The target is a HicB-like antitoxin of toxin-antitoxin system domain-containing protein from Bacteroidota, possibly a single domain of it.

Target sequence: MTITAIIEQGEDGWLVGQLKEFPAVIDQGKTVEELKQNLLAGLQFYLEVQADLTTQEYAGRTYTQESLVA

Starting nanobody (both chains are numbered sequentially): QVKLEESGGGLVQAGGSLRLSCAASGRDFSDFNVGWFRQTPGKERELVAAIFRAGYGTHYADSVKGRFTISRDNAKSTVYLQMNSLKPEDTAVYYCAAVDAAENKRYWGPGTQVTVSS

All structures and effects described here are computed predictions, and none has been checked by experiment.

## Candidate 1: R106N

What does R106N do in the binder's CDR3 loop?

Prediction: It is strongly deleterious. Arg106 forms a salt bridge with Glu48 on a target helix, and with the shorter, uncharged asparagine the binder has no reliable pose. Losing the charge pair is a plausible cause.

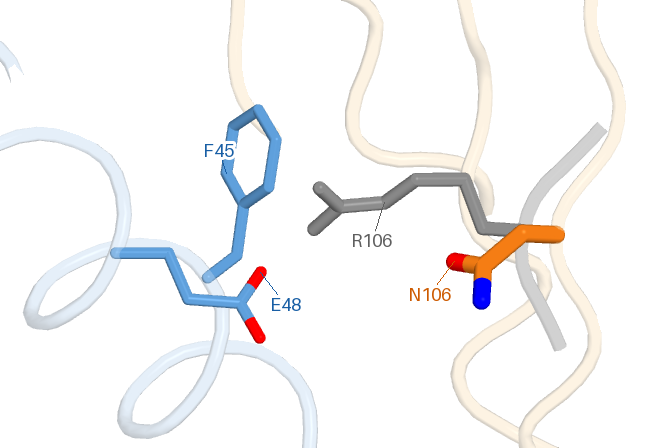
R106N overlaid on the parent's pose near target Phe45 and Glu48, with the old side chain gray, the new one orange and target residues blue. Dashes in these pictures mark polar contacts in a single prediction; the text follows the consensus of the predictions, so the two can differ.

## Candidate 2: A102P

How does A102P, also in CDR3, affect the design?

Prediction: The edit is neutral. Ala102 has no stable contact with the target, and proline only grazes target Gln37 and Asn38. This peripheral position seems to tolerate a more rigid backbone. The parent sequence is unchanged.

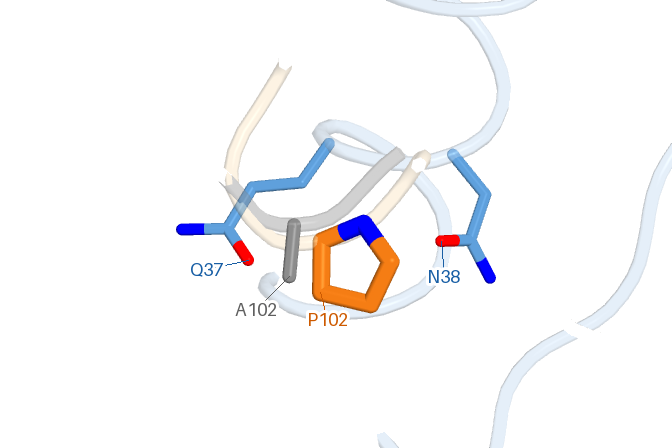
A102P beside target Gln37 and Asn38.

## Candidate 3: R106P

What happens with R106P?

Prediction: The effect is strongly deleterious. Proline cannot replace arginine's salt bridge to target Glu48, and the complex becomes uncertain. Its ring may also strain the CDR3 backbone.

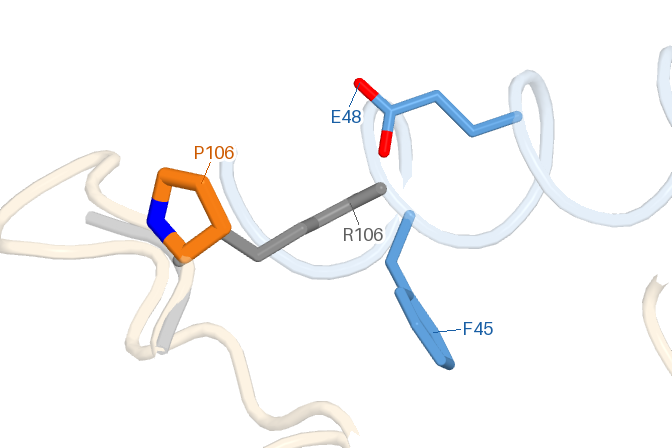
R106P overlaid on the parent's pose near target Phe45 and Glu48.

## Candidate 4: F52M

How does F52M fare in CDR2?

Prediction: It is neutral. Phe52 rests against Gly42, Phe45 and Tyr46 on the target helix. Methionine keeps Gly42 and Phe45 but loses Tyr46, while binder Arg53 stops packing against target Asp27. A flexible hydrophobic chain apparently covers enough of this patch, but the parent keeps phenylalanine.

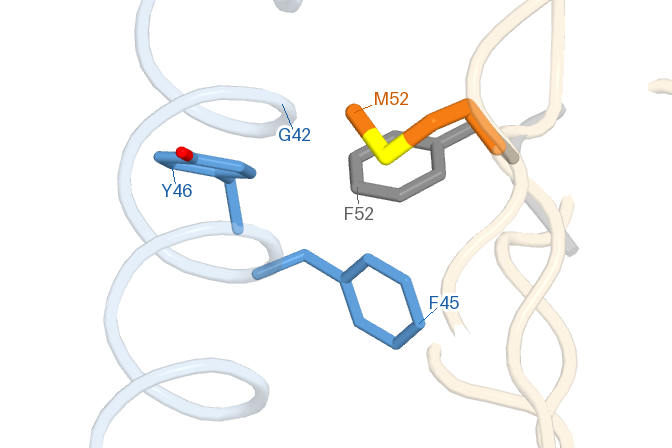
F52M with target Gly42, Phe45 and Tyr46.

## Candidate 5: N33Y+A54K

What follows from N33Y+A54K, in CDR1 and CDR2 respectively?

Prediction: Together they are strongly deleterious. In the parent, Asn33 lies against target Phe45 and Ala54 just brushes target Asp27. Although lysine might seem to suit that acidic neighbor, no dependable pose emerges. This candidate alone cannot show which edit is responsible.

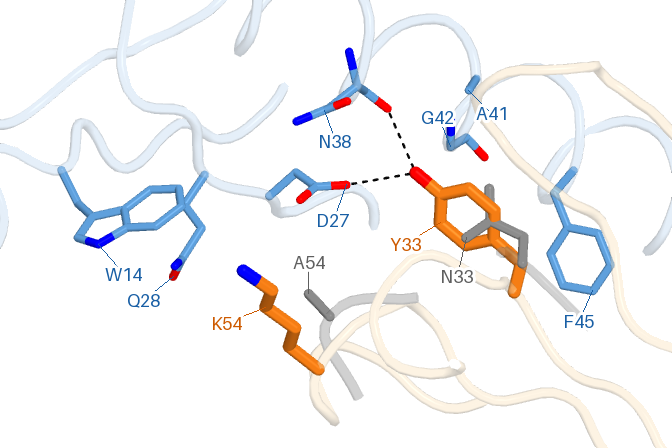
N33Y+A54K with target residues including Asp27, Gln28 and Phe45.

## Candidate 6: N33T

What is the effect of N33T in CDR1?

Prediction: This edit is strongly deleterious. Asparagine packs against target Phe45, whereas the threonine variant cannot be placed with confidence. Both are small and polar, so shape may matter, since threonine branches closer to the backbone.

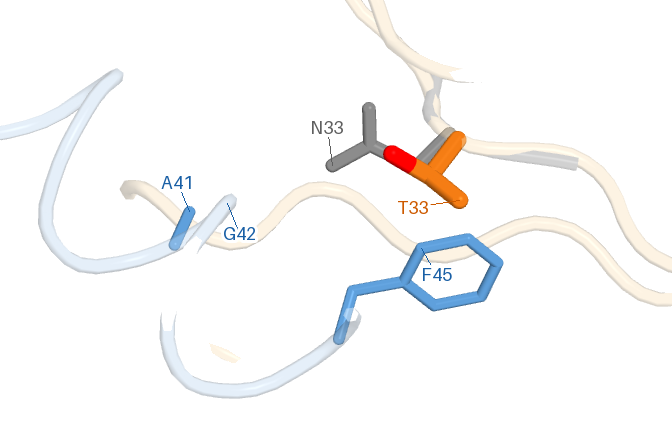
N33T overlaid on the parent's pose near target Ala41, Gly42 and Phe45.

## Candidate 7: N33P

And what about N33P at the same position?

Prediction: It is deleterious, though less so than threonine. Asn33's contact with target Phe45 again gives way to an uncertain pose. Proline may alter the loop's shape, but the contacts do not explain the milder penalty.

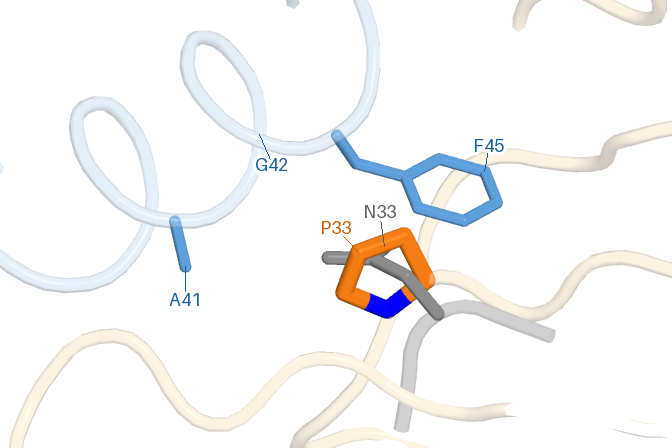
N33P with target Ala41, Gly42 and Phe45.

## Candidate 8: R106D

How does the design respond to R106D in CDR3?

Prediction: The change is deleterious. An acid replaces the arginine paired with target Glu48, and no reliable pose remains. Repulsion cannot be the whole story, because uncharged asparagine and proline fare worse still. What all three share is the loss of a long, positive side chain.

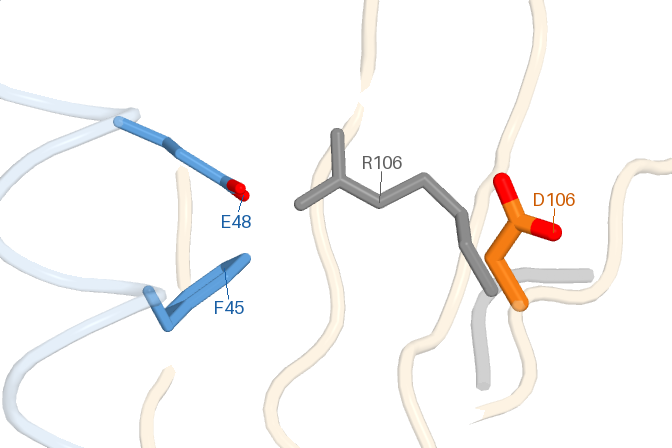
R106D overlaid on the parent's pose near target Phe45 and Glu48.

## Candidate 9: F52W+A101R

What does F52W+A101R, spanning CDR2 and CDR3, do?

Prediction: The pair is strongly deleterious. Phe52 sits against target Gly42, Phe45 and Tyr46, while Ala101 lightly touches target Gln37, Asn38 and Ala41. With both enlarged, the binder's placement is uncertain. Crowding at either site could be responsible.

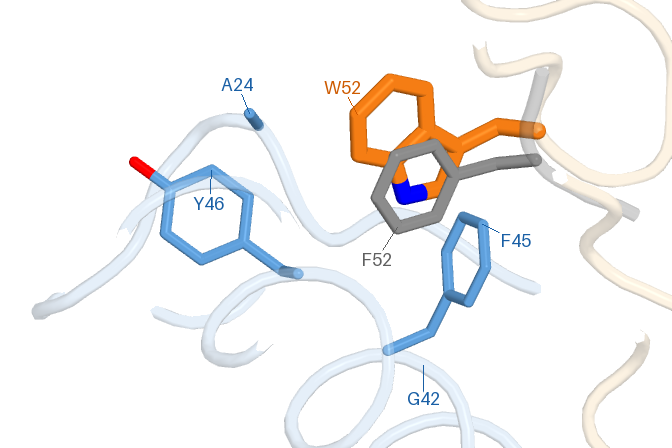
F52W with target Ala24, Gly42, Phe45 and Tyr46.

## Candidate 10: R106I

How does R106I compare with the parent sequence?

Prediction: It proves strongly deleterious. Isoleucine offers hydrophobic bulk but no charge for target Glu48, and the model finds no convincing pose. Bulk alone does not seem to replace arginine's salt bridge.

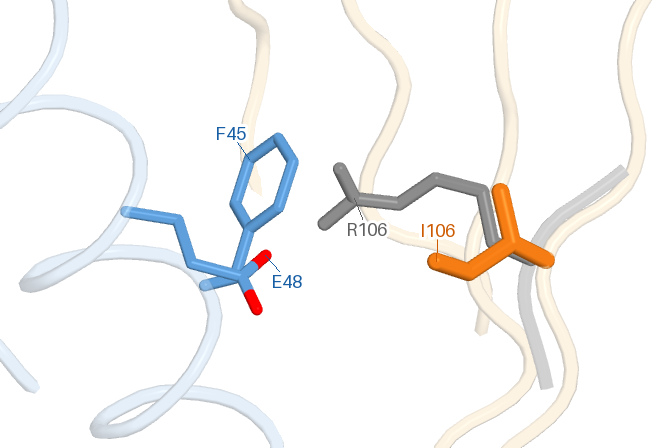
R106I overlaid on the parent's pose near target Phe45 and Glu48.

## Candidate 11: N104Y+R106K

What happens when CDR3 carries N104Y+R106K?

Prediction: The combination is neutral. Asn104's hydrogen bond to target Gln44 is replaced by tyrosine packing against Ala41, Gln44, Phe45 and Glu48, with a hydrogen bond to Glu48. Lys106 preserves the salt bridge to Glu48, consistent with a need for positive charge there, though the edits could be offsetting each other. Neither is carried forward.

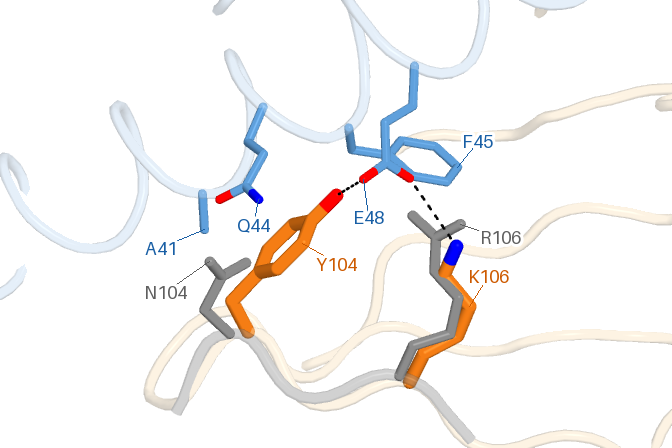
N104Y+R106K with target Ala41, Gln44, Phe45 and Glu48.

## Candidate 12: G35H

What is the outcome of G35H in CDR1?

Prediction: The outcome is strongly deleterious. Gly35 makes only glancing contact with target Phe45, and histidine leaves the binder without a trustworthy pose. Having no side chain, glycine may leave room that the target's ring needs.

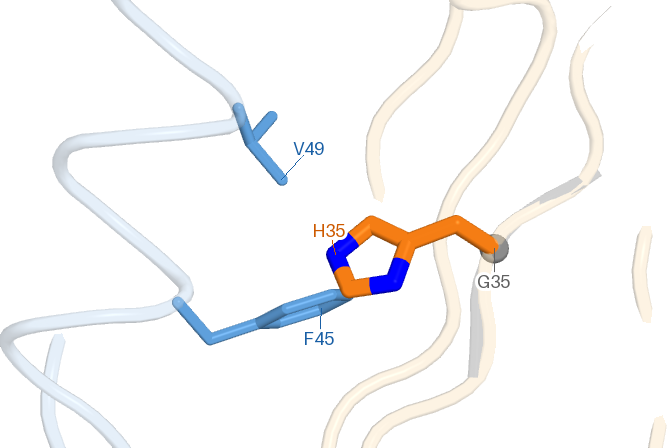
G35H overlaid on the parent's pose near target Phe45 and Val49.

## Candidate 13: N33Y

What does N33Y do on its own?

Prediction: Alone, it is strongly deleterious. Where Asn33 packs against target Phe45, tyrosine yields no well-defined complex. This edit could account for candidate 5 without any harm from A54K. With threonine and proline also unfavorable, the site appears to need asparagine's particular fit.

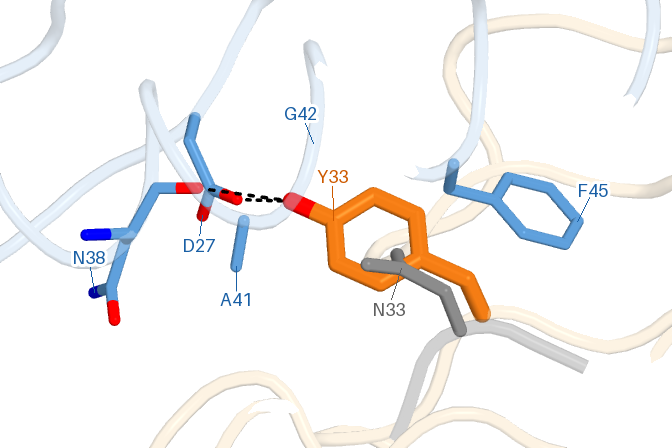
N33Y with target residues including Ala41, Gly42 and Phe45.

## Candidate 14: H59M

How does H59M in CDR2 change the design?

Prediction: It is beneficial. His59 contacts Tyr46 and Val49 on the target helix, and methionine keeps both while reaching Gln50. Its flexible, nonpolar chain probably suits this largely hydrophobic surface better. The gain comes even though framework residue Leu47 of the binder loses its packing and backbone hydrogen bond with target Asp52. H59M joins the parent sequence.

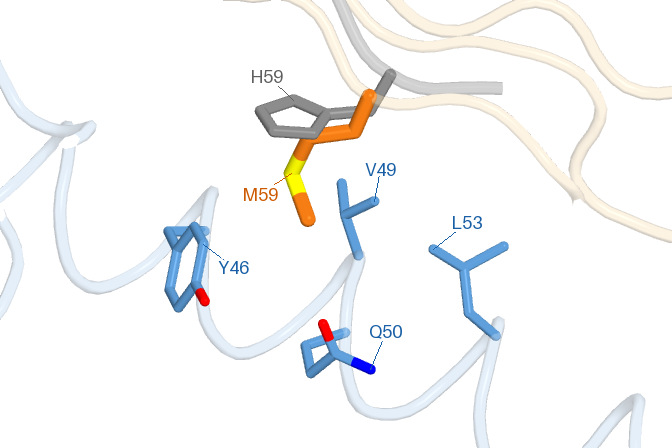
H59M with target Tyr46, Val49, Gln50 and Leu53.

## Candidate 15: A54L

With Met59 in place, what does A54L do in CDR2?

Prediction: The edit is beneficial. Ala54 scarcely reaches Asp27 on the target's strand, whereas leucine packs against Asp27 and Gln28. Even polar residues have nonpolar carbons to lean on, and the longer side chain likely covers them. The parent now carries A54L+H59M.

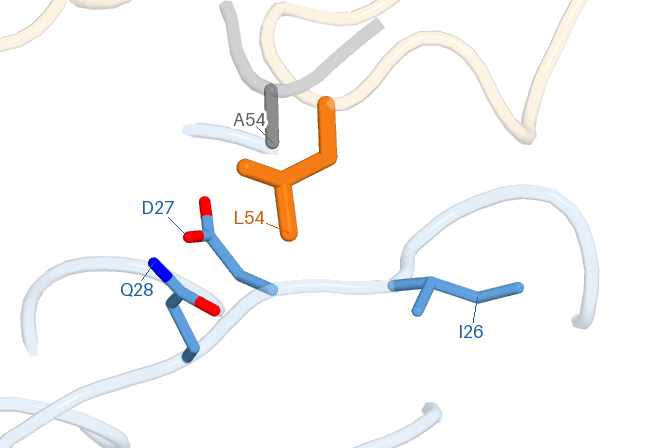
A54L with target Ile26, Asp27 and Gln28.

## Candidate 16: F52Q

How does F52Q fare in this parent's CDR2?

Prediction: It is strongly deleterious. Phe52 here contacts target Val25 as well as Gly42, Phe45 and Tyr46. Glutamine loses the helix contacts and only skims Ala24, Val25 and Ile26, while binder Met59 trades target Gln50 for Phe45. Methionine's earlier tolerance suggests that a polar amide is a poor match for this hydrophobic patch.

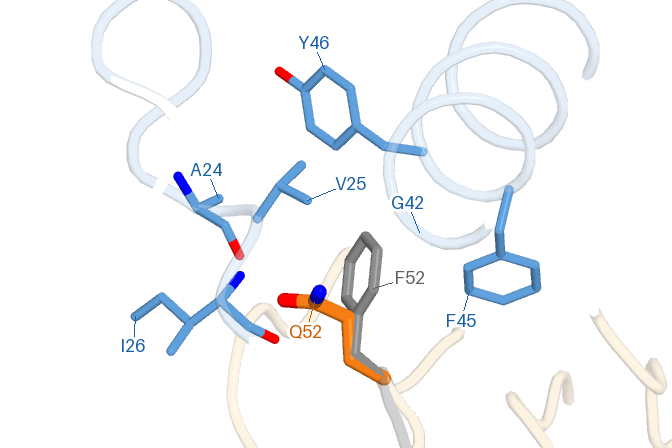
F52Q with target Ala24, Val25, Ile26, Gly42, Phe45 and Tyr46.

## Candidate 17: V34F+N104G

What comes of V34F+N104G, in CDR1 and CDR3 respectively?

Prediction: Jointly they are beneficial. Phe34, like the valine before it, only grazes target Phe45. Asn104 by now touches target Gln44 and Glu48 only lightly, and glycine makes no lasting contact. Elsewhere, binder Phe52 gains target Ala24. These small changes do not clearly explain the benefit, which might reflect loop shape, and neither edit can be credited alone. Both enter the parent sequence.

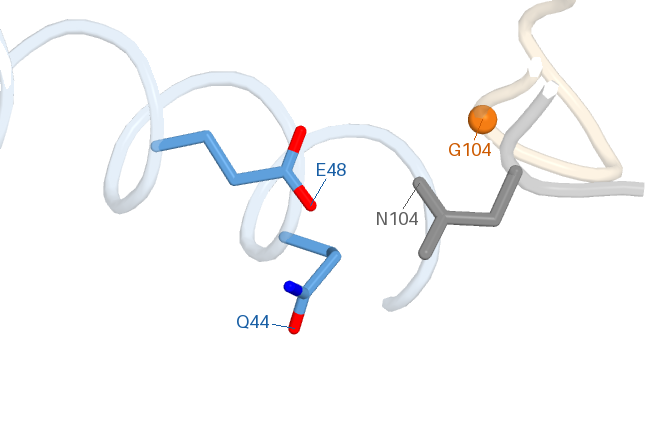
N104G with target Gln44 and Glu48.

## Candidate 18: R53K

What is the effect of R53K in CDR2?

Prediction: The swap is deleterious. Arg53 both packs against target Asp27 and forms a salt bridge with it, while lysine retains only the bridge. Arginine's broad, flat end probably supplies a fit that charge alone does not. Arg53 stays.

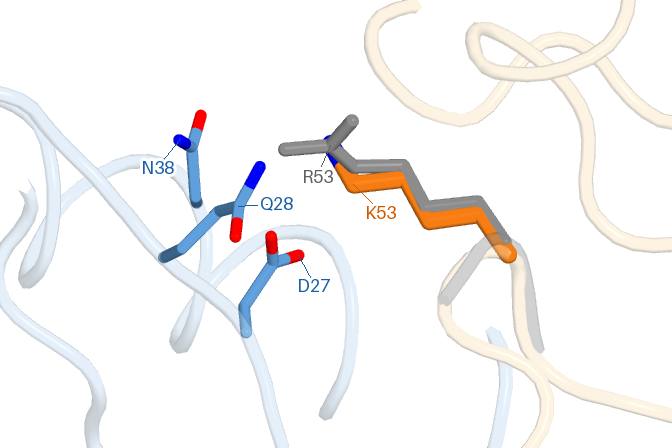
R53K with target Asp27, Gln28 and Asn38.

## Candidate 19: F52L+V99L

How does F52L+V99L, in CDR2 and CDR3, compare with the parent?

Prediction: This pair is strongly deleterious. Leu52 keeps target Gly42 and Phe45 but loses phenylalanine's contacts with Ala24, Val25 and Tyr46. Leu99 packs against Phe45 as valine does, and binder Met59 shifts from target Gln50 to Phe45. Reduced coverage at position 52 may contribute, but methionine was tolerated with similar contacts in an earlier parent, so crowding by Leu99 is also possible.

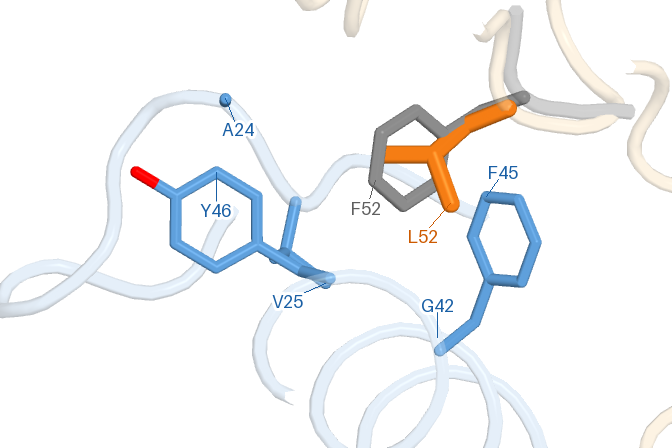
F52L with target Ala24, Val25, Gly42, Phe45 and Tyr46.

## The resulting design

The best design overall is candidate 17, carrying V34F+A54L+H59M+N104G. It is predicted to be far better than the starting nanobody, with a confidently modelled interface.

Final sequence: QVKLEESGGGLVQAGGSLRLSCAASGRDFSDFNFGWFRQTPGKERELVAAIFRLGYGTMYADSVKGRFTISRDNAKSTVYLQMNSLKPEDTAVYYCAAVDAAEGKRYWGPGTQVTVSS

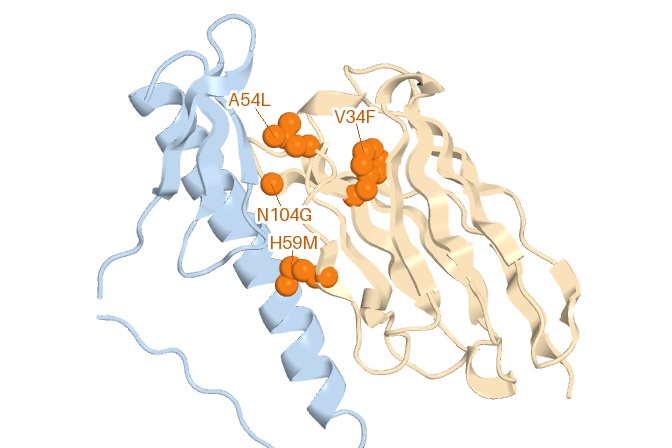
The whole final complex, with the target pale blue, the binder pale orange and the side chains that differ from the start as orange spheres.

## What this target wants from a binder

The predictions favor a close fit around the target's helical face at Phe45, Tyr46 and Val49. Binder Asn33, Ala50, Phe52 and Val99 surround Phe45, with Gly35 nearby. Position 52 favors a hydrophobic side chain, with phenylalanine spanning the helix and the loop at Ala24 and Val25. Methionine is preferred over histidine at 59. Further along the helix, the binder's framework contributes Leu47 against Val49, Asp52 and Leu53, and Glu46 against Gln56, though neither position was varied.

On the target's strand, the predictions favor arginine at binder position 53 to pair with Asp27, and leucine at 54 to cover Ile26 through Gln28, alongside Tyr56 on Ile26. Binder position 106 appears to need a long, positive side chain. Its arginine pairs with target Glu48 at the start and with Asp52 in the final model. Phe34 and Gly104 are supported only as a pair.

The predictions argue against replacing binder Asn33, adding bulk at 35, putting a polar residue such as glutamine at 52, exchanging Arg53 for lysine, or removing the positive charge at 106. The combinations F52W+A101R and F52L+V99L are also disfavored.